Scientist: How does a nanobody grip a stretch of β-strand where hydrophobic side chains, a charged lysine and polar backbone groups lie side by side? That is the problem at this site on 8-oxo-dGTP diphosphatase from Spirochaetaceae.

The target sequence is: MPKSVAGIIKKDQKFLLGKRKPGGSIGGKWEFPGGKVESKESLEDALKREFLEELDVEIEVNKFIVMKDFSTNGHKFKLYAFYIDLKSDNIKYNEHDKFDYFTIDEIKKLGDNFADSDKLLLEHL

The starting nanobody is: QVQLQESGGGLVQPGGSLRLSCAASGTILALNTTGWYRQAPGKERELVASINIDGQTVYAESVEGRFTISRDNVKNTLYLQMNSLKPEDTAMYYCRDYDTNSWGQGTQVTVSS

Co-folded model of the target and the binder:
Amino acid sequence: MPKSVAGIIKKDQKFLLGKRKPGGSIGGKWEFPGGKVESKESLEDALKREFLEELDVEIEVNKFIVMKDFSTNGHKFKLYAFYIDLKSDNIKYNEHDKFDYFTIDEIKKLGDNFADSDKLLLEHL
Amino acid sequence: QVQLQESGGGLVQPGGSLRLSCAASGTILALNTTGWYRQAPGKERELVASINIDGQTVYAESVEGRFTISRDNVKNTLYLQMNSLKPEDTAMYYCRDYDTNSWGQGTQVTVSS
């Protein structure tokens, strides 16, 4: 079963989301940054790698929050969410158009503009 | 404050087993999200296993299928059952409670023939 990781950054009562650049099936949607776990890669290493690749930032992985099974159109994967901290405020936009902090209510108002698999995480935050 | 005390470490031959315990004491609570970490000499501390409030578990790839994390909230104790031990598992093992960001002082596991 394929695995994916999501990094949850909480500041006060808000959570960091990134808006994906246009194109592809999830282009233009807001998401918790993360990605697919590679072969023989730990969940923590996958998070660190994805944040370096997408935001050019080092992170500290803190708390395992939850695992959720996600299935759509024949694609199945396990989504693992962790609270993490950024080690720097200097982030790059390698795969996202913008980053911003949202409350849970603001995330819910995004509706179809928020990644479907990440919706499963909200009740655990 | 919560205090965590690990026990159950020791010297064991490759292929052997150990069961680590982490007893929590102090102010209140069930153990919610907790985990085991290890640190070998010259290496960074790494997550070995974690169990969340709902009882879901995650494991380092190197220990999956060999180690089992569990918890007993009547005794407020976290466990790590370690089977099929390898020399690469030699490390100081620490428990952590995420809600209080508390760490134990560690218990040494040494796997040597």

Colleague: At the start, the binder's CDR2 residues Asn52, Gln56 and Val58 gather around target Phe64, while Thr33 in CDR1 and Tyr98 and Asp99 in CDR3 meet target Lys63. Every structure and every effect on binding here comes from computation, not experiment.

Scientist: Taking that as the working design, does binding go down after p.Ser50Asp?

Colleague: Yes, predicted binding goes down sharply. Ser50 in CDR2 only grazes target Phe64, and with aspartate the binder cannot be placed reliably. Burying a charge beside that aromatic ring is probably costly.

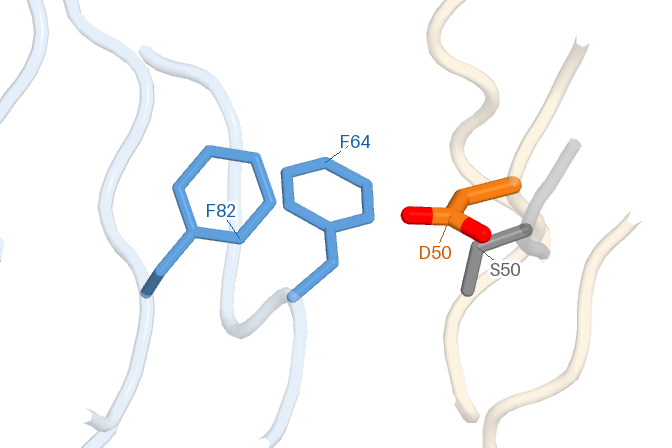
Here p.Ser50Asp appears with the old side chain gray, the new one orange, and target Phe64 and Phe82 blue. Throughout, dashed lines are the polar contacts of just the one model drawn; the text goes by what most predictions agree on, which may be fewer bonds.

Scientist: Compared with the working design, do p.Asn52Asp, p.Arg96Ser and p.Asp99Leu improve binding?

Colleague: No, predicted binding declines steeply, and the pose is uncertain. Beforehand, Asn52 hydrogen-bonds to the backbone of target Ile65, Arg96 in CDR3 brushes target Asn62, and Asp99 forms a salt bridge with target Lys63. Leucine cannot supply that charge pairing, but any of the three could be responsible.

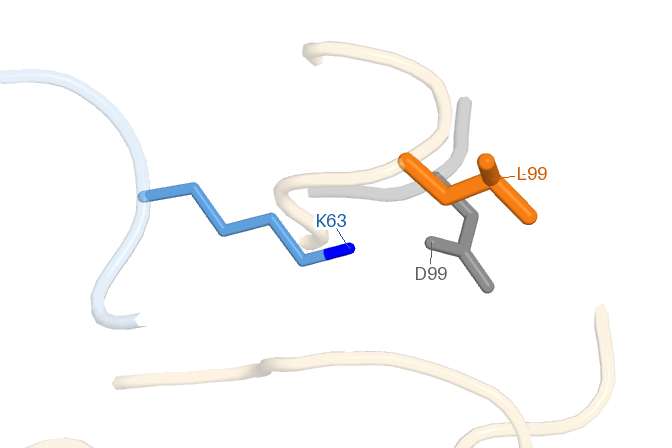
The p.Asp99Leu mutation is laid onto the earlier pose beside target Lys63.

Scientist: What verdict would you give p.Thr33Asp with p.Val58Thr?

Colleague: Unfavourable; modelled binding falls a long way, with no dependable pose. Thr33 normally rests on target Lys63, and Val58 on target Leu43, Phe64 and Tyr80. Threonine resembles valine in shape but brings a hydroxyl, which may suit that hydrophobic patch poorly. The new aspartate may matter too.

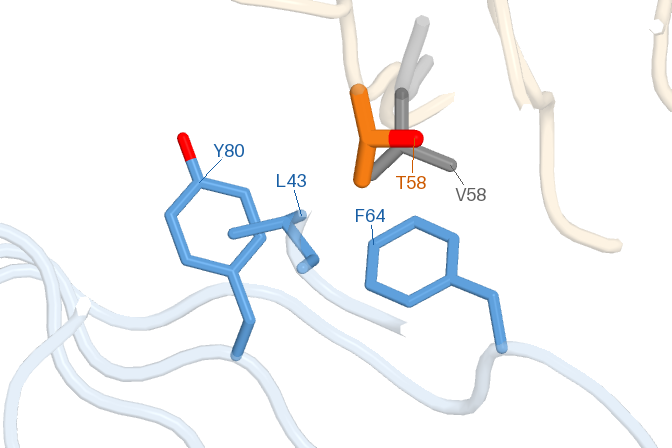
The p.Val58Thr mutation is shown with target Leu43, Phe64 and Tyr80.

Scientist: Would p.Gln56Asn with p.Arg96Leu make binding worse or better?

Colleague: Much worse, in the prediction, and the new contacts are uncertain. Gln56 lies against target Phe64 and Met67 and hydrogen-bonds to the latter's backbone. Asparagine, one carbon shorter, may not reach, although replacing Arg96 near target Asn62 clouds the comparison.

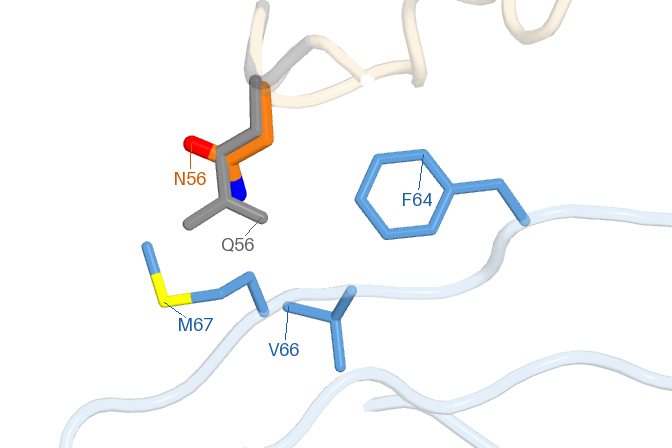
Overlaid on the earlier pose, p.Gln56Asn appears with target Phe64, Val66 and Met67.

Scientist: Does binding go down after p.Val58Ile?

Colleague: No, it is predicted to go up instead. Isoleucine keeps valine's contacts with target Leu43, Phe64 and Tyr80 and also reaches target Phe82. Its extra carbon plausibly fills spare room in this hydrophobic patch. This becomes the working design.

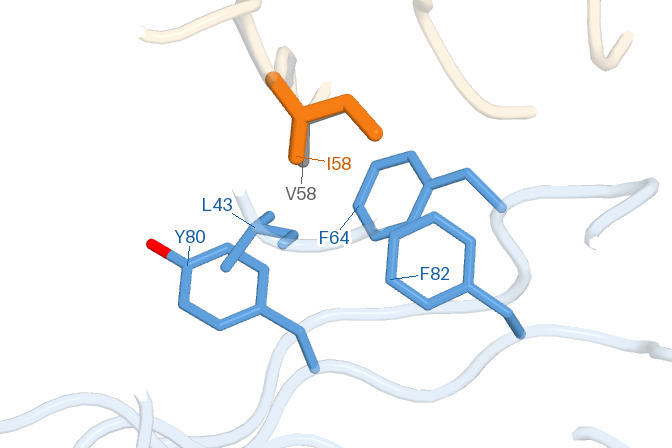
Target Leu43, Phe64, Tyr80 and Phe82 are drawn around p.Val58Ile.

Scientist: Do p.Thr33Ser, p.Ile58Val and p.Arg96Gly improve on that?

Colleague: No, computed binding declines greatly, and no clear pose emerges. All three trim side chains that meet the target: Thr33 at target Lys63, Ile58 at the hydrophobic patch and, marginally, Arg96 at target Asn62. Giving up the isoleucine probably explains part of the loss.

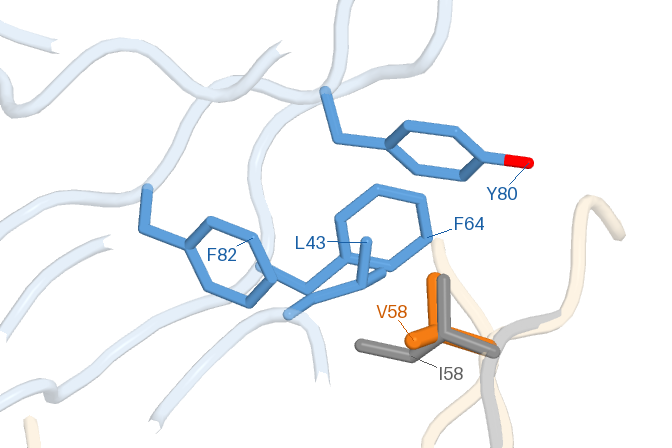
The p.Ile58Val mutation is set on the earlier pose with target Leu43, Phe64, Tyr80 and Phe82.

Scientist: What is your verdict on p.Ile28Ser with p.Asn32Asp?

Colleague: Favourable; predicted binding goes up. Neither CDR1 position has a steady contact beforehand, and Ser28 still has none, but Asp32 now lies against target Lys63 in a salt bridge. Binder Asp99 loses its own bridge to that lysine, while Thr33 gains a hydrogen bond to the backbone of target Phe64. Since one bridge replaces another, the added hydrogen bond may be the benefit. Both mutations carry forward.

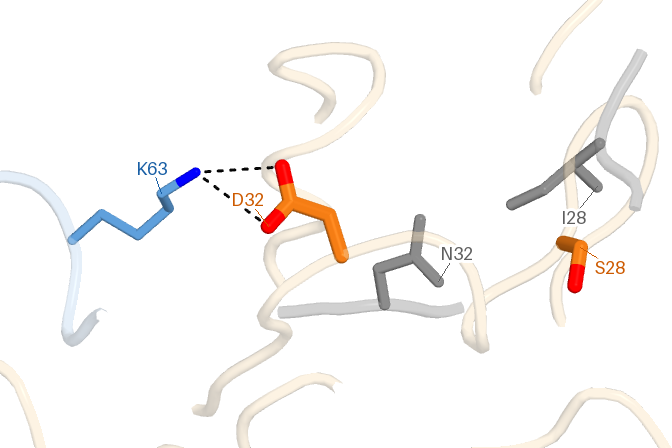
The p.Asn32Asp and p.Ile28Ser mutations are shown with target Lys63.

Scientist: Would p.Asn52Ser, p.Asp54Asn and p.Ile58Leu make things worse or better?

Colleague: Far worse for modelled binding, with no trustworthy pose. Serine may be too short for Asn52's bond to the target backbone, and leucine branches differently from the isoleucine that fits the hydrophobic patch. Asp54, also in CDR2, only skims target His124. Their separate effects are unknown.

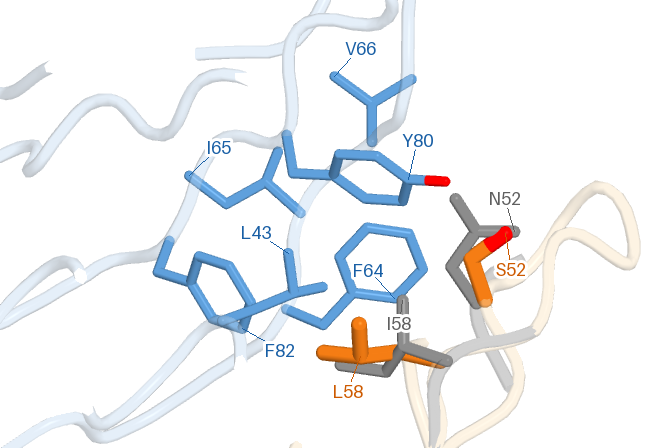
On the earlier pose, p.Ile58Leu and p.Asn52Ser appear with target Leu43, Phe64, Ile65, Val66, Tyr80 and Phe82.

Scientist: After p.Leu29Ile, p.Ile53Pro and p.Tyr98Gln, does binding drop?

Colleague: No, it is predicted to rise. Binder positions 29 in CDR1 and 53 in CDR2 make no lasting contact before or after. Tyr98 touches target Asn62 and Lys63 and hydrogen-bonds to the Asn62 backbone; Gln98 stays against the lysine but bonds to the backbone of target Phe64, which its flexible amide may reach more easily. Binder Thr33 also settles against that phenylalanine, and Asp99 takes the salt bridge back from Asp32. All three mutations join the working design.

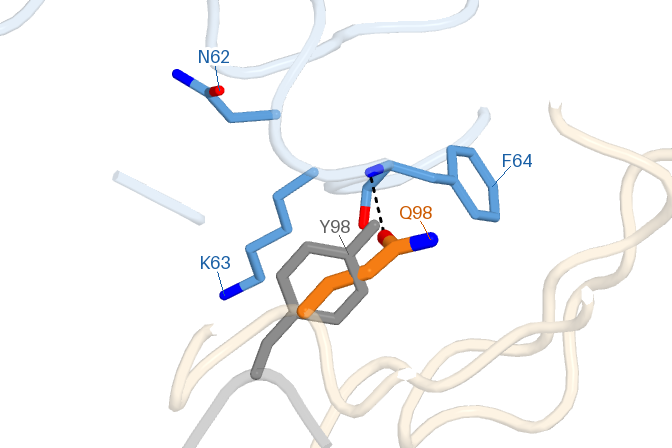
The p.Tyr98Gln mutation is drawn beside target Asn62, Lys63 and Phe64.

Scientist: Is binding improved by p.Ala30Arg, p.Thr100Ala and p.Asn101Arg?

Colleague: No, predicted binding declines. None of the original residues, in CDR1 and CDR3, holds the target steadily, and of the replacements only Arg101 brushes it, at target Asn62. Binder Arg96 loses a hydrogen bond it makes to that residue's backbone in the working design, which may contribute.

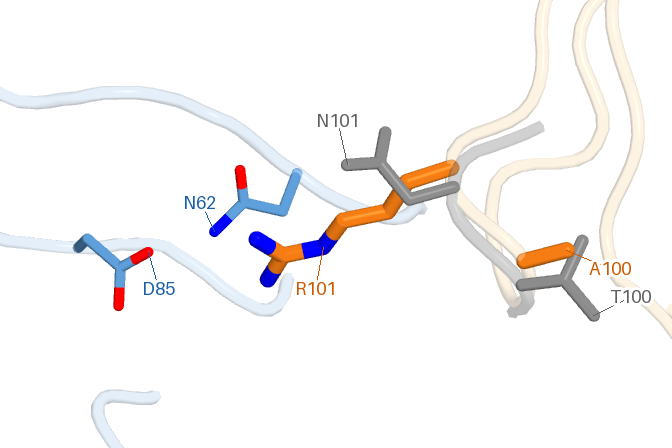
The p.Asn101Arg and p.Thr100Ala mutations appear with target Asn62 and Asp85.

Scientist: How do you judge p.Ala30Arg with p.Asp54Val?

Colleague: Unfavourable; computed binding drops heavily. Binder position 30 still has no steady contact, and Val54 loses aspartate's faint touch on target His124. Such small contact changes do not explain so large a loss.

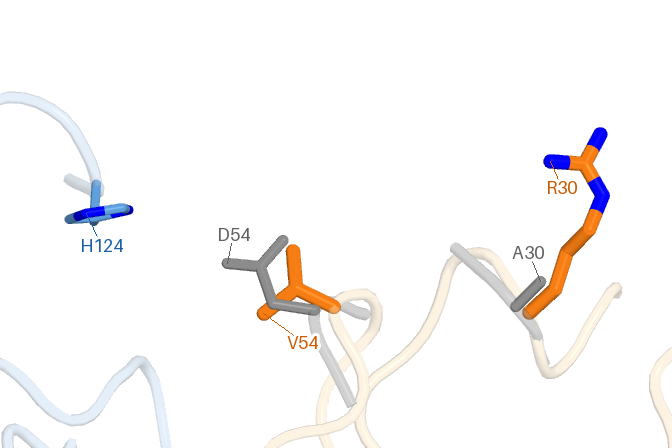
Target His124 is drawn with p.Asp54Val and p.Ala30Arg.

Scientist: Hypothetically, is p.Asn52Ser with p.Asp99Tyr worse or better?

Colleague: Much worse for expected binding, and the binder's placement becomes unclear. Tyrosine lacks the charge for Asp99's salt bridge to target Lys63, and serine may miss Asn52's bond to target Ile65, so two polar anchors are at risk together.

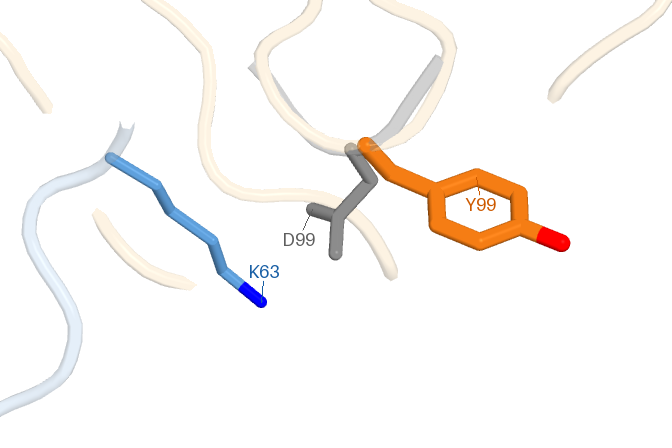
The p.Asp99Tyr mutation is superimposed on the earlier pose near target Lys63.

Scientist: Does binding go down after p.Ser50Leu with p.Asp54Tyr?

Colleague: No, predicted binding goes up. Where Asp54 hardly reaches target His124, Tyr54 lies against target Val66 and His124 and hydrogen-bonds to the histidine. Leu50, like serine, only grazes target Phe64. Binder Leu47 and Glu61 lose their packing against target Glu44 and Lys40 respectively, and Arg96 loses its backbone bond to target Asn62. Tyrosine's ring and hydroxyl plausibly outweigh those losses, though leucine may contribute. Both mutations are kept.

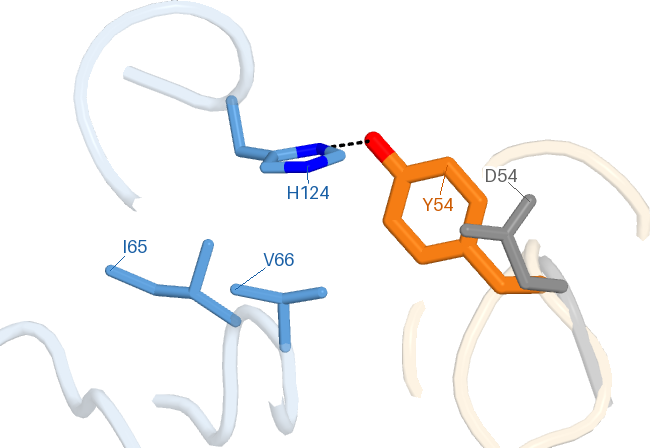
The p.Asp54Tyr mutation is shown with target Ile65, Val66 and His124.

Scientist: Against this working design, does p.Gln98Tyr improve binding?

Colleague: No, modelled binding declines sharply. Tyrosine contacts target Asn62 and Lys63 but lacks glutamine's bond to the backbone of target Phe64. Binder Thr33 and Asp99 also lose packing, although Asp32 regains its salt bridge. This lone reversal shows that glutamine matters here, probably through that bond and the fit of its neighbours.

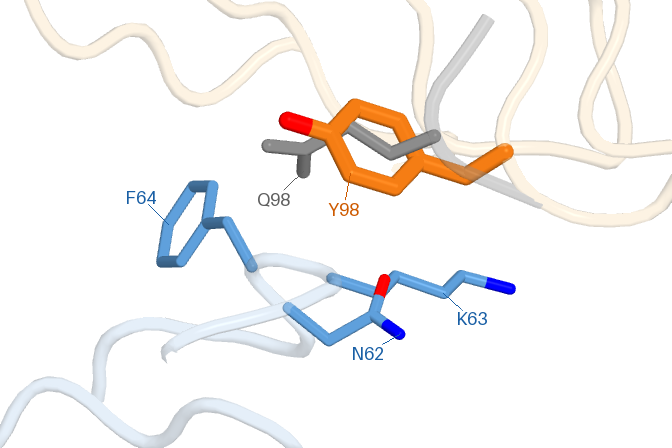
Target Asn62, Lys63 and Phe64 are drawn beside p.Gln98Tyr.

Scientist: What verdict goes to p.Leu50Pro with p.Arg96Gly?

Colleague: Unfavourable; predicted binding falls steeply. Pro50 sits more firmly against target Phe64 than leucine does, and Gly96 loses arginine's light touch on target Asn62. Binder Asp32 and Asp97 gain salt bridges to target Lys63, but Gln98 loses its contact there and its backbone bond. Proline and glycine both alter backbone flexibility, so they may disturb the support for the binding loops.

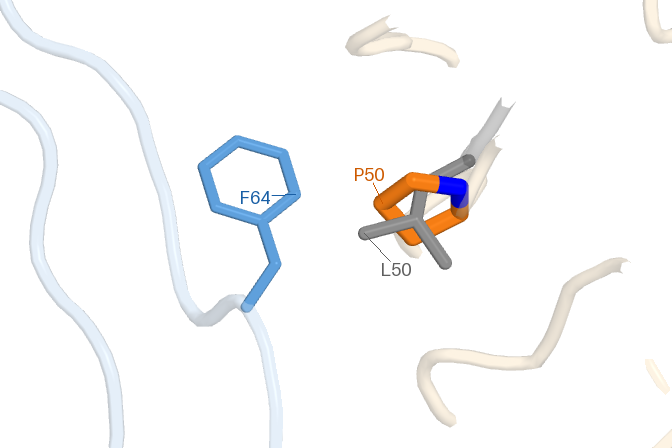
The p.Leu50Pro mutation appears next to target Phe64.

Scientist: Would p.Thr33Val with p.Gln98Glu bind worse or better?

Colleague: Far worse, by prediction. Val33 keeps threonine's packing against target Lys63 and Phe64 but has no hydroxyl to bond to the backbone. Glu98 loses glutamine's backbone bond too, and only skims target Asn62, Lys63 and Phe64. Both mutations roughly preserve shape while removing a hydrogen-bond donor, which suggests that shape alone is insufficient.

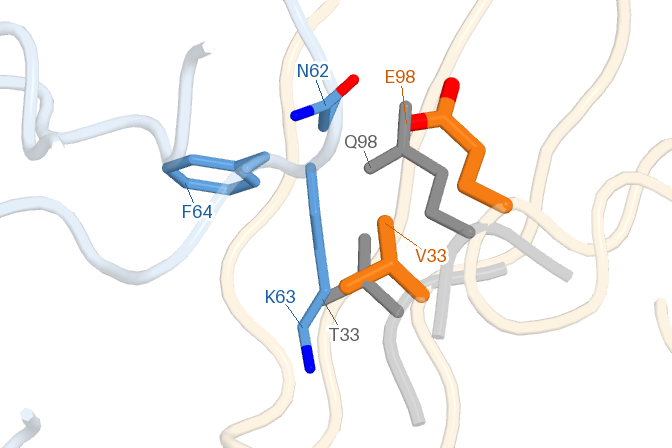
The p.Thr33Val and p.Gln98Glu mutations are shown with target Asn62, Lys63 and Phe64.

Scientist: After p.Ser28Ile with p.Gln98Tyr, does binding fall?

Colleague: Yes, computed binding falls greatly. Binder position 28 has no steady contact either way. Tyr98 again forfeits the bond to target Phe64, Thr33 and Asp99 lose packing, and Asp32's renewed bridge to target Lys63 apparently cannot compensate.

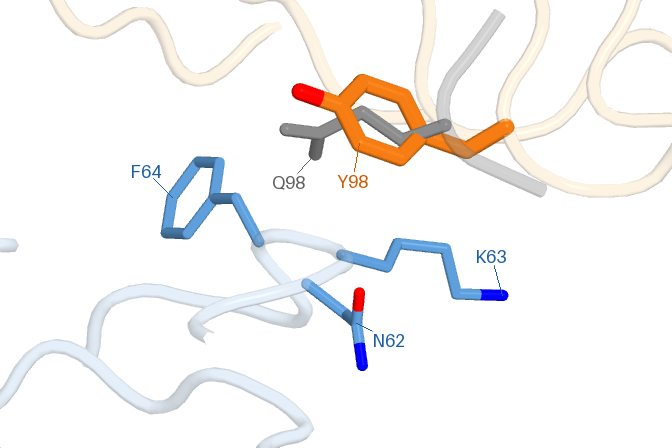
This view shows p.Gln98Tyr with target Asn62, Lys63 and Phe64.

Scientist: Do p.Thr33Arg, p.Tyr54Asn and p.Ile58Val improve on the working design?

Colleague: No, predicted binding declines severely, leaving no reliable pose. Arginine may be too bulky for Thr33's place against the target strand, asparagine lacks the ring that covers target Val66 and His124, and valine probably falls short of target Phe82.

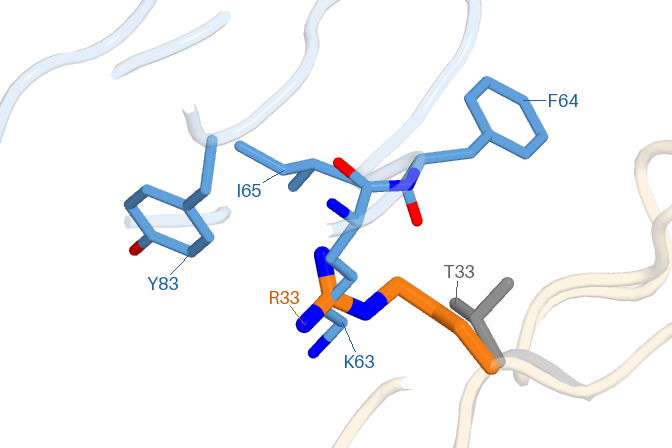
Laid onto the earlier pose, p.Thr33Arg appears with target Lys63, Phe64, Ile65 and Tyr83.

Scientist: And your verdict on p.Thr33Ile, p.Asn52Gln and p.Tyr54Ala?

Colleague: Unfavourable; modelled binding is much lower and the pose is unresolved. The original residues hydrogen-bond to target Phe64, Ile65 and His124 respectively. Isoleucine and alanine side chains cannot make such bonds, and glutamine's extra length may misplace its amide.

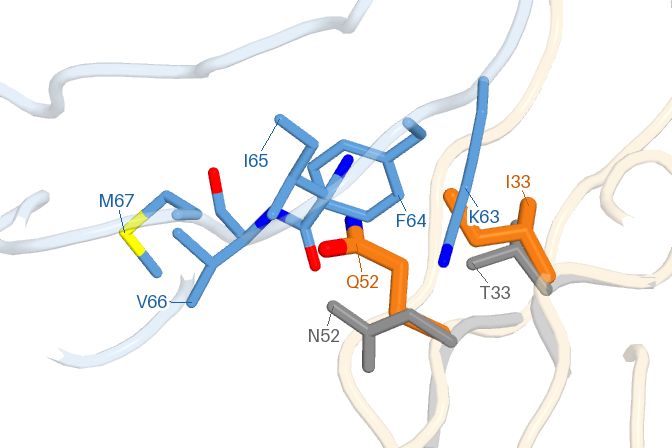
The p.Asn52Gln and p.Thr33Ile mutations are overlaid on the earlier pose along target Lys63 through Met67.

Scientist: Which design is best overall?

Colleague: The one carrying p.Ile28Ser, p.Leu29Ile, p.Asn32Asp, p.Ser50Leu, p.Ile53Pro, p.Asp54Tyr, p.Val58Ile and p.Tyr98Gln. It is predicted to bind far better than the start, with a confidently modelled interface.

Its sequence is: QVQLQESGGGLVQPGGSLRLSCAASGTSIALDTTGWYRQAPGKERELVALINPYGQTIYAESVEGRFTISRDNVKNTLYLQMNSLKPEDTAMYYCRDQDTNSWGQGTQVTVSS

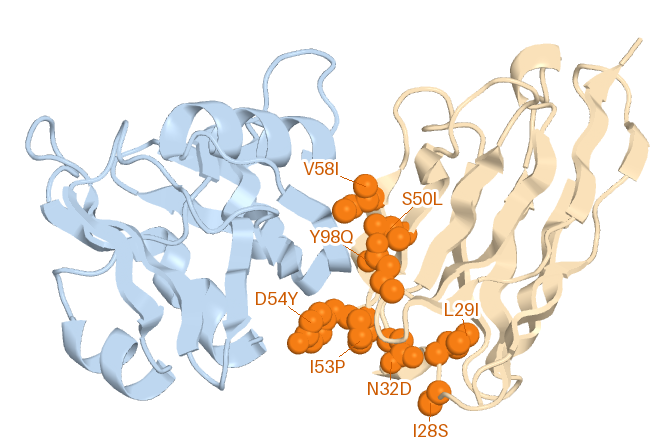
The whole final complex shows the target pale blue, the binder pale orange, and side chains that differ from the start as orange spheres.

Scientist: So what does this target want from a binder?

Colleague: The predictions favour neutral polar side chains that hydrogen-bond to its strand backbone: Thr33 and Gln98 to target Phe64, Asn52 to target Ile65, and Gln56 to target Met67. Around these, they favour hydrophobic Ile58 against target Leu43, Phe64, Tyr80 and Phe82, and aromatic Tyr54 against target Val66 and His124. Acidic residues complete the interface, with Asp99 pairing with target Lys63 and framework Glu61 with target Lys40. Ile58 and Gln98 have the clearest support, since single mutations isolate them.

The predictions disfavour aspartate at binder position 50 and tyrosine at 98. Less directly, they argue against removing the backbone-binding groups or changing their reach, shrinking the side chains at binder positions 54 and 58, and accepting extra salt bridges to target Lys63 at the cost of a hydrogen bond to the strand.